A phenylalanine on a loop, just past a proline and an isoleucine, is the landmark of this site on a cyanobacterial nucleotidyltransferase family protein. The rest of the site combines a helix rich in aromatic residues and methionine, a short strand bearing an aspartate, and several polar loop residues.

The target sequence, which may be a single domain of the protein: MGVLVSSKSDIFEQLKAHWEMLEGYGVRRCGLFGSFRRDEATPESDIDLLVVFEPELKTFMNYMDLYFFFEELFGRKIDMVTPESLSPIFGHRILEEVEYLDFV

The starting design, a 74-residue helical minibinder: QTFASLSPAQQRRYERVFRERIARAERILDEAVADGIITQEQADAILARYIALMEAGDPDANPEKVKKLIEEAQ

Here is the predicted structure of the unmutated complex.
């Protein structure tokens, strides 16, 4: 059902293709971490995304709508975090590893 | 827009996600107790706090928040 992805570039292509939709949910920046970021993904891997929302659009409903959008788009488990949910200690590795979508 | 304004189908989707998040939180906390990082009493309190955050509609209440709450208990 969902689009087939196997690499980091596959994920970024999908984020670019749907960027206007993501902006509609309030997304300011979107980054990739985890196995896809490290080129270690398998068919069973979750897709790990760090999402920065525009403050005025950071709502529970926008978060959940975006989560469901990604779940349906990719047809697999989504691990979607915000910078504000990360502890400085446990989340430090995520922030060091994350690669944000860049349109340049 | 609130949970009560969602269609029944959308409400079931939200409820599924809440159950999945609670299950993930329980696994994270069980591992932290097994590793000796927190006590079972701390784990129970953290779970209750996390559920309250989700019920309040906190957009940051994804499972990484549980790890942050564990750190704060240190």

All structures and effects on binding described here are predicted by computer, and none is measured in a laboratory. Each trial makes replacements in the binder and is compared with the parent sequence, meaning the best design up to that point.

## Trial 1: E20R+P59K+K68H+E71Y

Binder E20 sits near the like-charged target E71, and P59 rests on target K58 and T59. In helix 3, binder K68 hydrogen bonds to the backbone of target E84, and binder E71 to target S87.

The variant ranks far worse. It has no reliable predicted placement on the target, so new contacts cannot be read and no single replacement can be blamed.

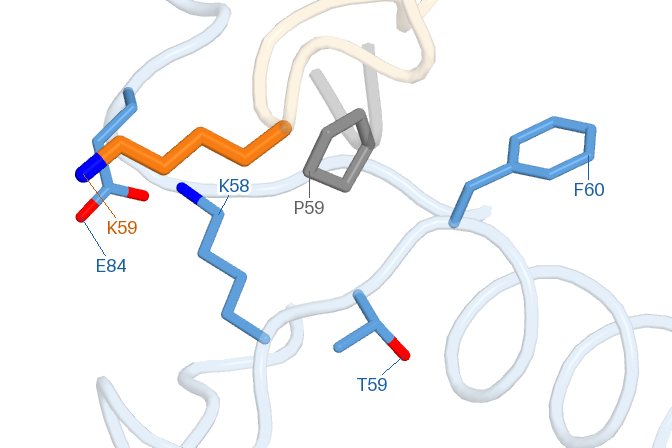
P59K, with the variant overlaid on the parent's pose near target K58, T59, F60 and E84; the old side chain is gray, the new one orange and the target residues blue. In every panel, a dashed line is a polar contact in that particular model; a bond that most other predictions lack is treated as absent in the text.

## Trial 2: R13F+R24A+K67R+K68R

In helix 1, binder R13 and R24 form salt bridges with target E72 and D79. Binder K67 lies against target F90, and K68 against target S87.

Together these replacements are expected to hurt binding badly. F13 reaches target M64, Y67, F68 and E71, but both salt bridges disappear, and binder Y14, V17 and F18 lose aromatic contacts. R67 and R68 stay on the same loop. The phenylalanine may unsettle its neighbours' packing, though it is not tested alone.

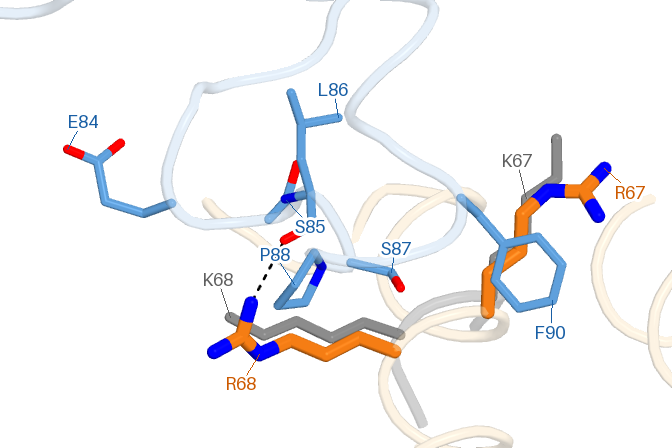
K68R and K67R beside target E84, L86, S87 and F90.

## Trial 3: R16A

Binder R16, in helix 1, forms a salt bridge with target E71.

With alanine here, the design ranks worse. A16 makes no lasting contact, while binder E20 pairs with target K77 and binder R24 comes close to that same positive charge. In this parent sequence, the cost may come from the lost bridge, the rearranged charges, or both.

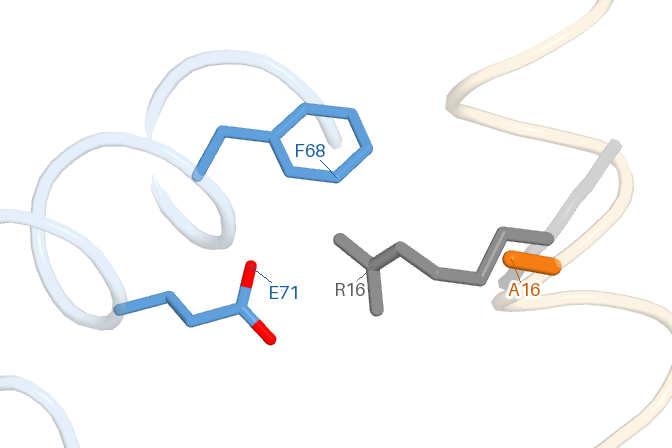
R16A near target F68 and E71.

## Trial 4: L6V+P59D

Both positions lie in binder loops, L6 against target M61 and P59 against target K58 and T59.

The pair ranks far worse. The shorter V6 only grazes M61. D59 gains a salt bridge to K58, but binder D60 loses its packing on target E84 and S85. Replacing a rigid proline may reshape the loop, and a new salt bridge evidently does not guarantee a gain.

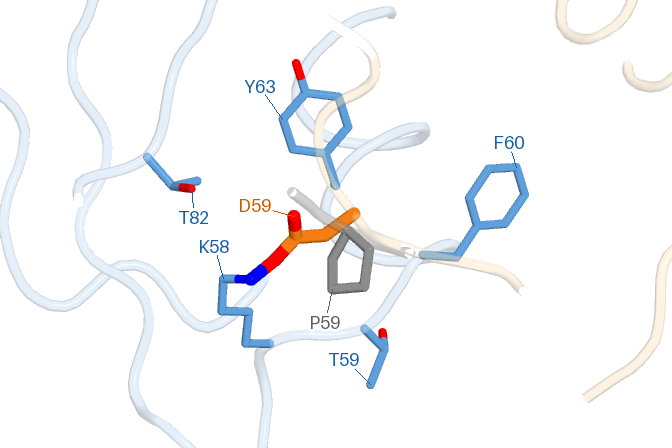
P59D among target K58, T59, Y63 and T82.

## Trial 5: E71R

Binder E71 hydrogen bonds to target S87 and lies along target I89 and F90.

Reversing its charge is expected to hurt binding. R71 touches only I89. Glutamate probably suits this spot because it can accept a hydrogen bond from the serine, which an arginine side chain cannot.

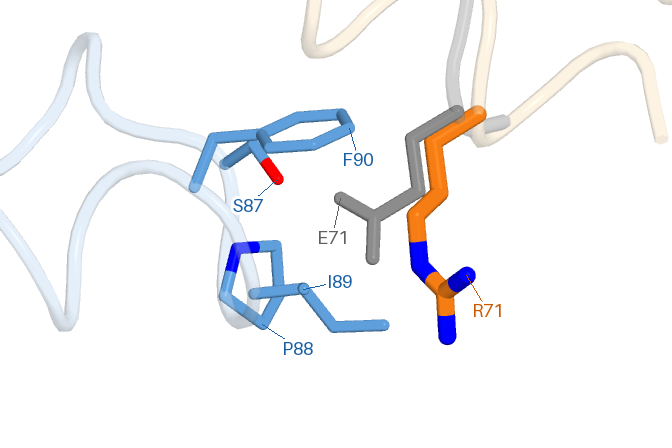
E71R beside target S87, I89 and F90.

## Trial 6: K67Y

Binder K67, in helix 3, rests on the ring of target F90.

The tyrosine variant ranks better and becomes the parent sequence. Y67 meets the same phenylalanine, while binder E71 loses some packing on target S87. A broad, flat ring likely covers F90 better than a flexible lysine does.

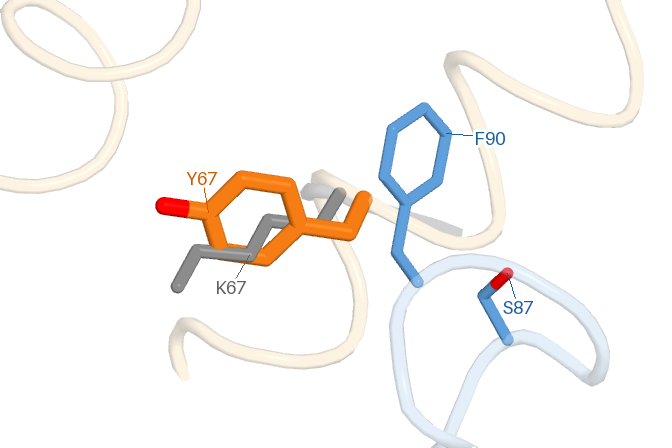
K67Y beside target S87 and F90.

## Trial 7: D60N

Binder D60 forms a salt bridge with target K58, hydrogen bonds to T82 and lies against S85 and the like-charged E84.

The neutral amide ranks worse. N60 hydrogen bonds to K58 and T82 and keeps the packing. Since the shape hardly changes, attraction to K58 appears to outweigh any repulsion from E84.

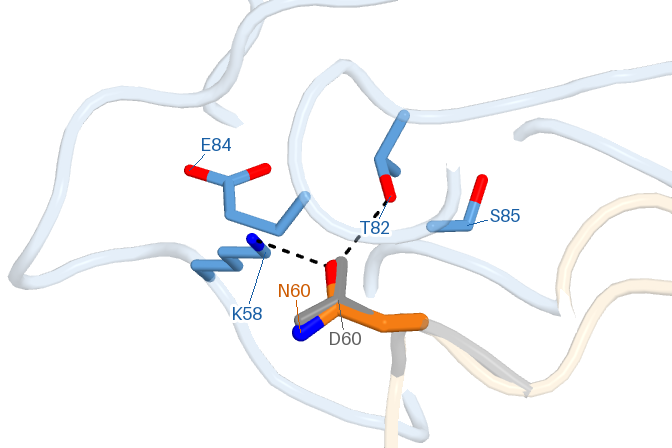
D60N among target K58, T82, E84 and S85.

## Trial 8: R21K+R24Q+N62D+I70W

Binder R21 packs and hydrogen bonds with target Y63, and R24 pairs with target D79. Binder N62 touches target V81 and S85, while I70 only brushes target F90.

This combination is expected to hurt binding. W70 reaches F90 and D62 keeps the asparagine's contacts, but K21 nearly leaves Y63 and Q24 reduces a salt bridge to a hydrogen bond. The losses in helix 1 may outweigh the added ring.

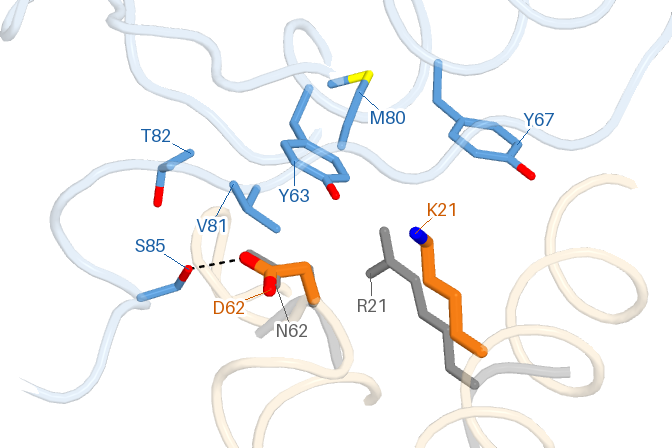
N62D and R21K with target Y63, Y67, V81 and S85.

## Trial 9: R21F+E64R

Binder R21 contacts target Y63. Binder E64 lies on target V81, L86 and I94, with its negative charge close to target D79.

The design ranks better, and both replacements are carried forward. F21 sits against target Y63 and Y67. R64 keeps V81 and I94 and forms a salt bridge with D79, while binder R24 trades that partner for the backbone of target I78. Aromatic packing and turning repulsion into attraction are both plausible causes, and the trial cannot separate them.

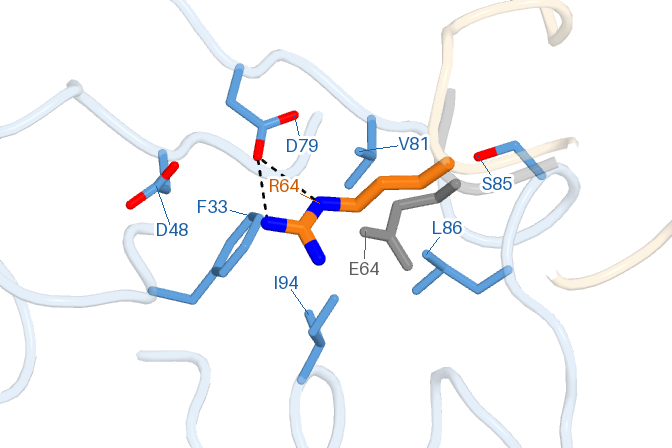
E64R near target D79, V81, L86 and I94.

## Trial 10: K65Y

Binder K65, in helix 3, touches target S85.

The ranking is essentially unchanged, so the parent sequence stays. Y65 touches the same serine, which probably offers too little surface to reward a ring.

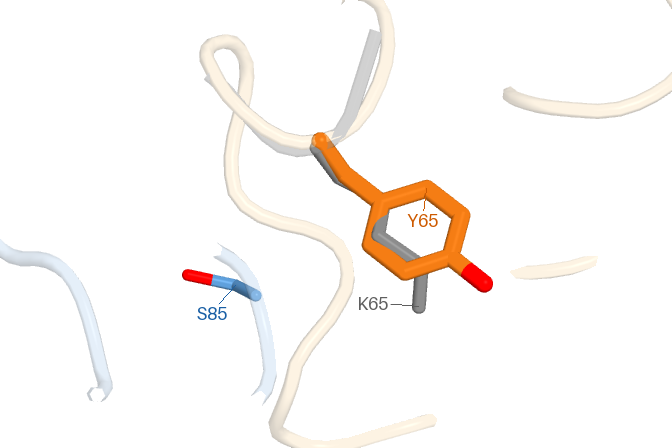
K65Y beside target S85.

## Trial 11: R16M+D60S

Binder R16 and D60 form salt bridges with target E71 and K58, and D60 also hydrogen bonds to target T82.

The double replacement ranks far worse. M16 finds no stable partner, and S60 retains only target S85. Given trial 7, stripping the polar contacts from position 60 likely explains much of the drop.

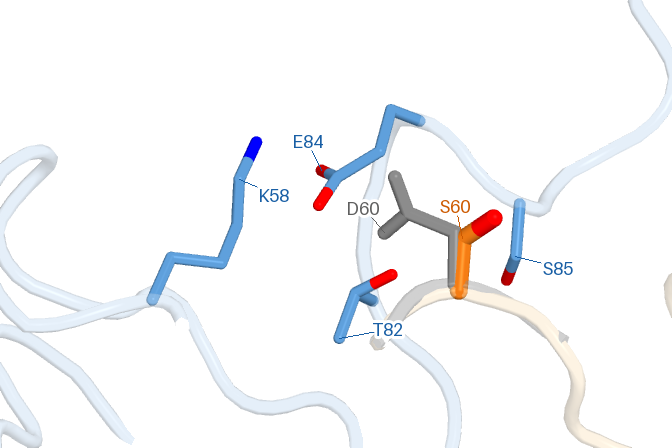
D60S among target K58, T82, E84 and S85.

## Trial 12: F21H+A52E+R64Q+Y67K

Binder F21 lies on target Y63 and Y67, R64 pairs with target D79, and binder Y67 covers target F90. Binder A52, in helix 2, has no regular target contact.

These changes are expected to hurt binding. H21 keeps both tyrosines and E52 stays out of contact. Q64 only hydrogen bonds to D79 and loses target I94, while K67 remains on F90. Undoing the replacement from trial 6 probably contributes, as may the lost charge at position 64.

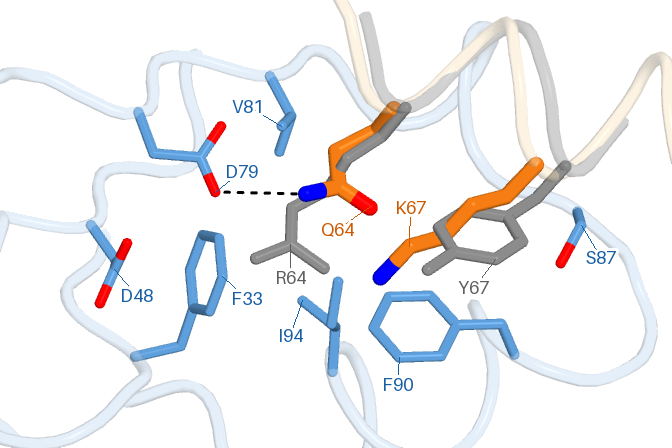
R64Q and Y67K near target D79, V81, F90 and I94.

## Trial 13: Q10R

Binder Q10, in helix 1, makes only glancing contact with target M61.

Arginine ranks about level with the parent sequence and is not kept. R10 lies on M61 and forms a salt bridge with target D65. The contacts do not explain the lack of gain.

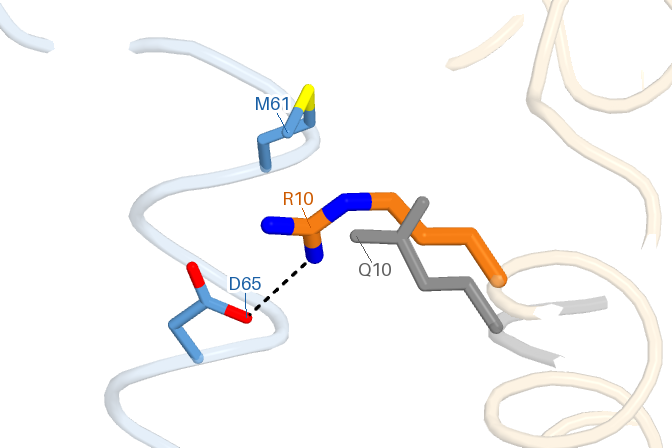
Q10R beside target M61 and D65.

## Trial 14: V17I+F21M+D60N+Y67Q

Binder V17 nestles among target M64, Y67 and F68, next to binder F21 on target Y63 and Y67. Binder D60 pairs with target K58, and binder Y67 rests on target F90.

The result ranks far worse. I17 keeps the valine's partners and Q67 still touches F90, but M21 hardly reaches the target and N60 loses the salt bridge. D60N is unfavorable alone, and removing the aromatic rings plausibly adds to the cost.

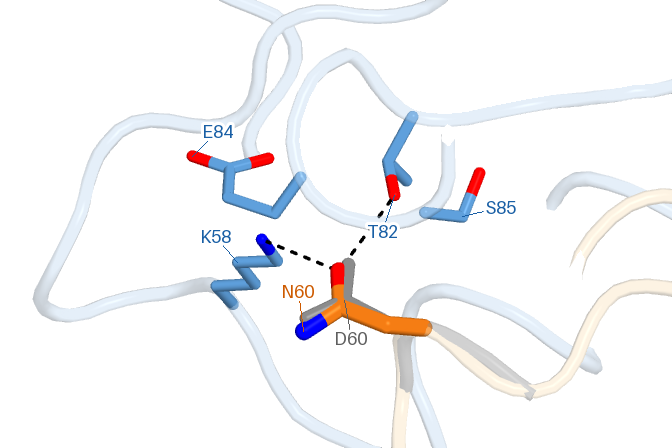
D60N with target K58, T82, E84 and S85.

## Trial 15: R16S+K65R

Binder R16 pairs with target E71, and binder K65 touches target S85.

No clear change in binding is predicted, and the parent sequence is retained. R65 stays on S85, while S16 has no persistent contact. Compared with trial 3, this suggests that the bridge at position 16 matters only in some backgrounds, or that R65 offsets its loss.

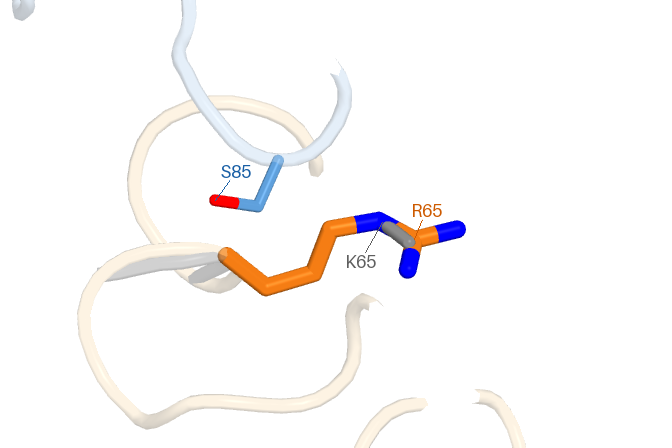
K65R beside target S85.

## Trial 16: Y14H+A32F+K65Y+K68N

Binder Y14 lies on target F60, M64 and F68, whereas A32 makes no steady contact. Binder K65 touches target S85, and K68 hydrogen bonds to the backbone of target E84.

The set ranks better and becomes the parent sequence. H14 and Y65 keep the old partners, N68 hydrogen bonds to the backbone of S85, and F32 reaches target F90. Further covering of F90 is an appealing explanation, especially as K65Y alone is neutral, but A32F is never isolated.

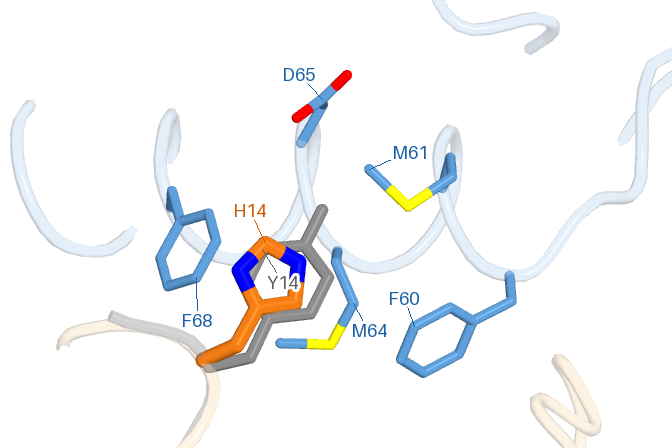
Y14H against target F60, M64 and F68.

## Trial 17: E20Y+E71L

Binder E20 now forms a salt bridge with target K77. Binder E71 hydrogen bonds to target S87 and touches I89 and F90.

Replacing both glutamates is expected to hurt binding. Y20 lies against K77, and L71 against target P88, I89 and F90. Nonpolar contact seems not to repay the lost polar pairings, in line with trial 5.

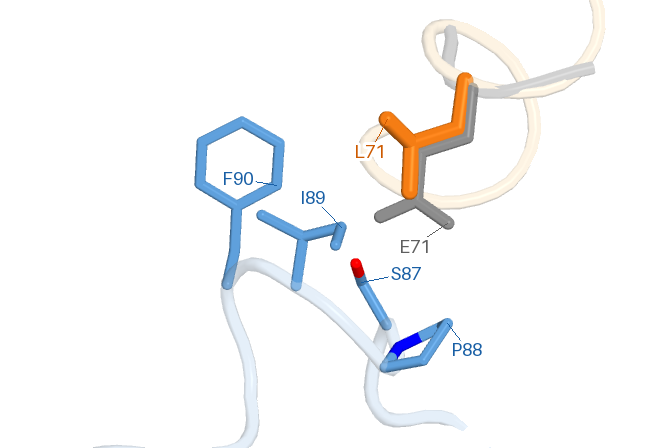
E71L along target S87, P88, I89 and F90.

## The resulting design

The best design overall comes from trial 16 and carries Y14H+R21F+A32F+E64R+K65Y+K67Y+K68N. It ranks far better than the start, and its interface is predicted with confidence.

Its sequence: QTFASLSPAQQRRHERVFREFIARAERILDEFVADGIITQEQADAILARYIALMEAGDPDANPRYVYNLIEEAQ

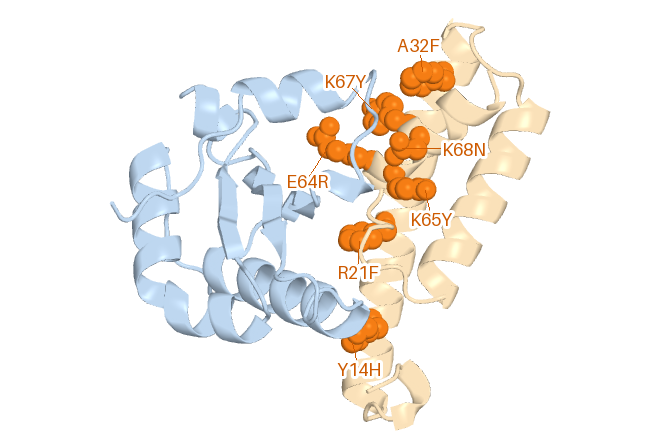
The whole final complex, with the target pale blue, the binder pale orange and the side chains that differ from the start as orange spheres.

## What the target wants

The predictions favor nonpolar cover for both aromatic patches. At target F90, tyrosine at binder position 67 is supported by a single replacement, and phenylalanine at 32 only as part of a group. On the target helix, binder H14, V17 and F18 share the surface of F60, M64 and F68, while an aromatic ring at 21 suits Y63 and Y67.

Around these patches, the predictions favor matched polar groups: aspartate at binder position 60 for target K58 and T82, glutamate at 71 for target S87 and, less certainly, arginine at 64 for target D79. Binder positions 10 and 65 tolerate the replacements tried, and the value of R16 appears to depend on context.

The changes to avoid are neutralizing binder D60, removing the hydrogen bond acceptor at 71 and giving up the ring at 67. Replacing binder P59 or placing phenylalanine at 13 also looks risky, although both are seen only alongside other replacements.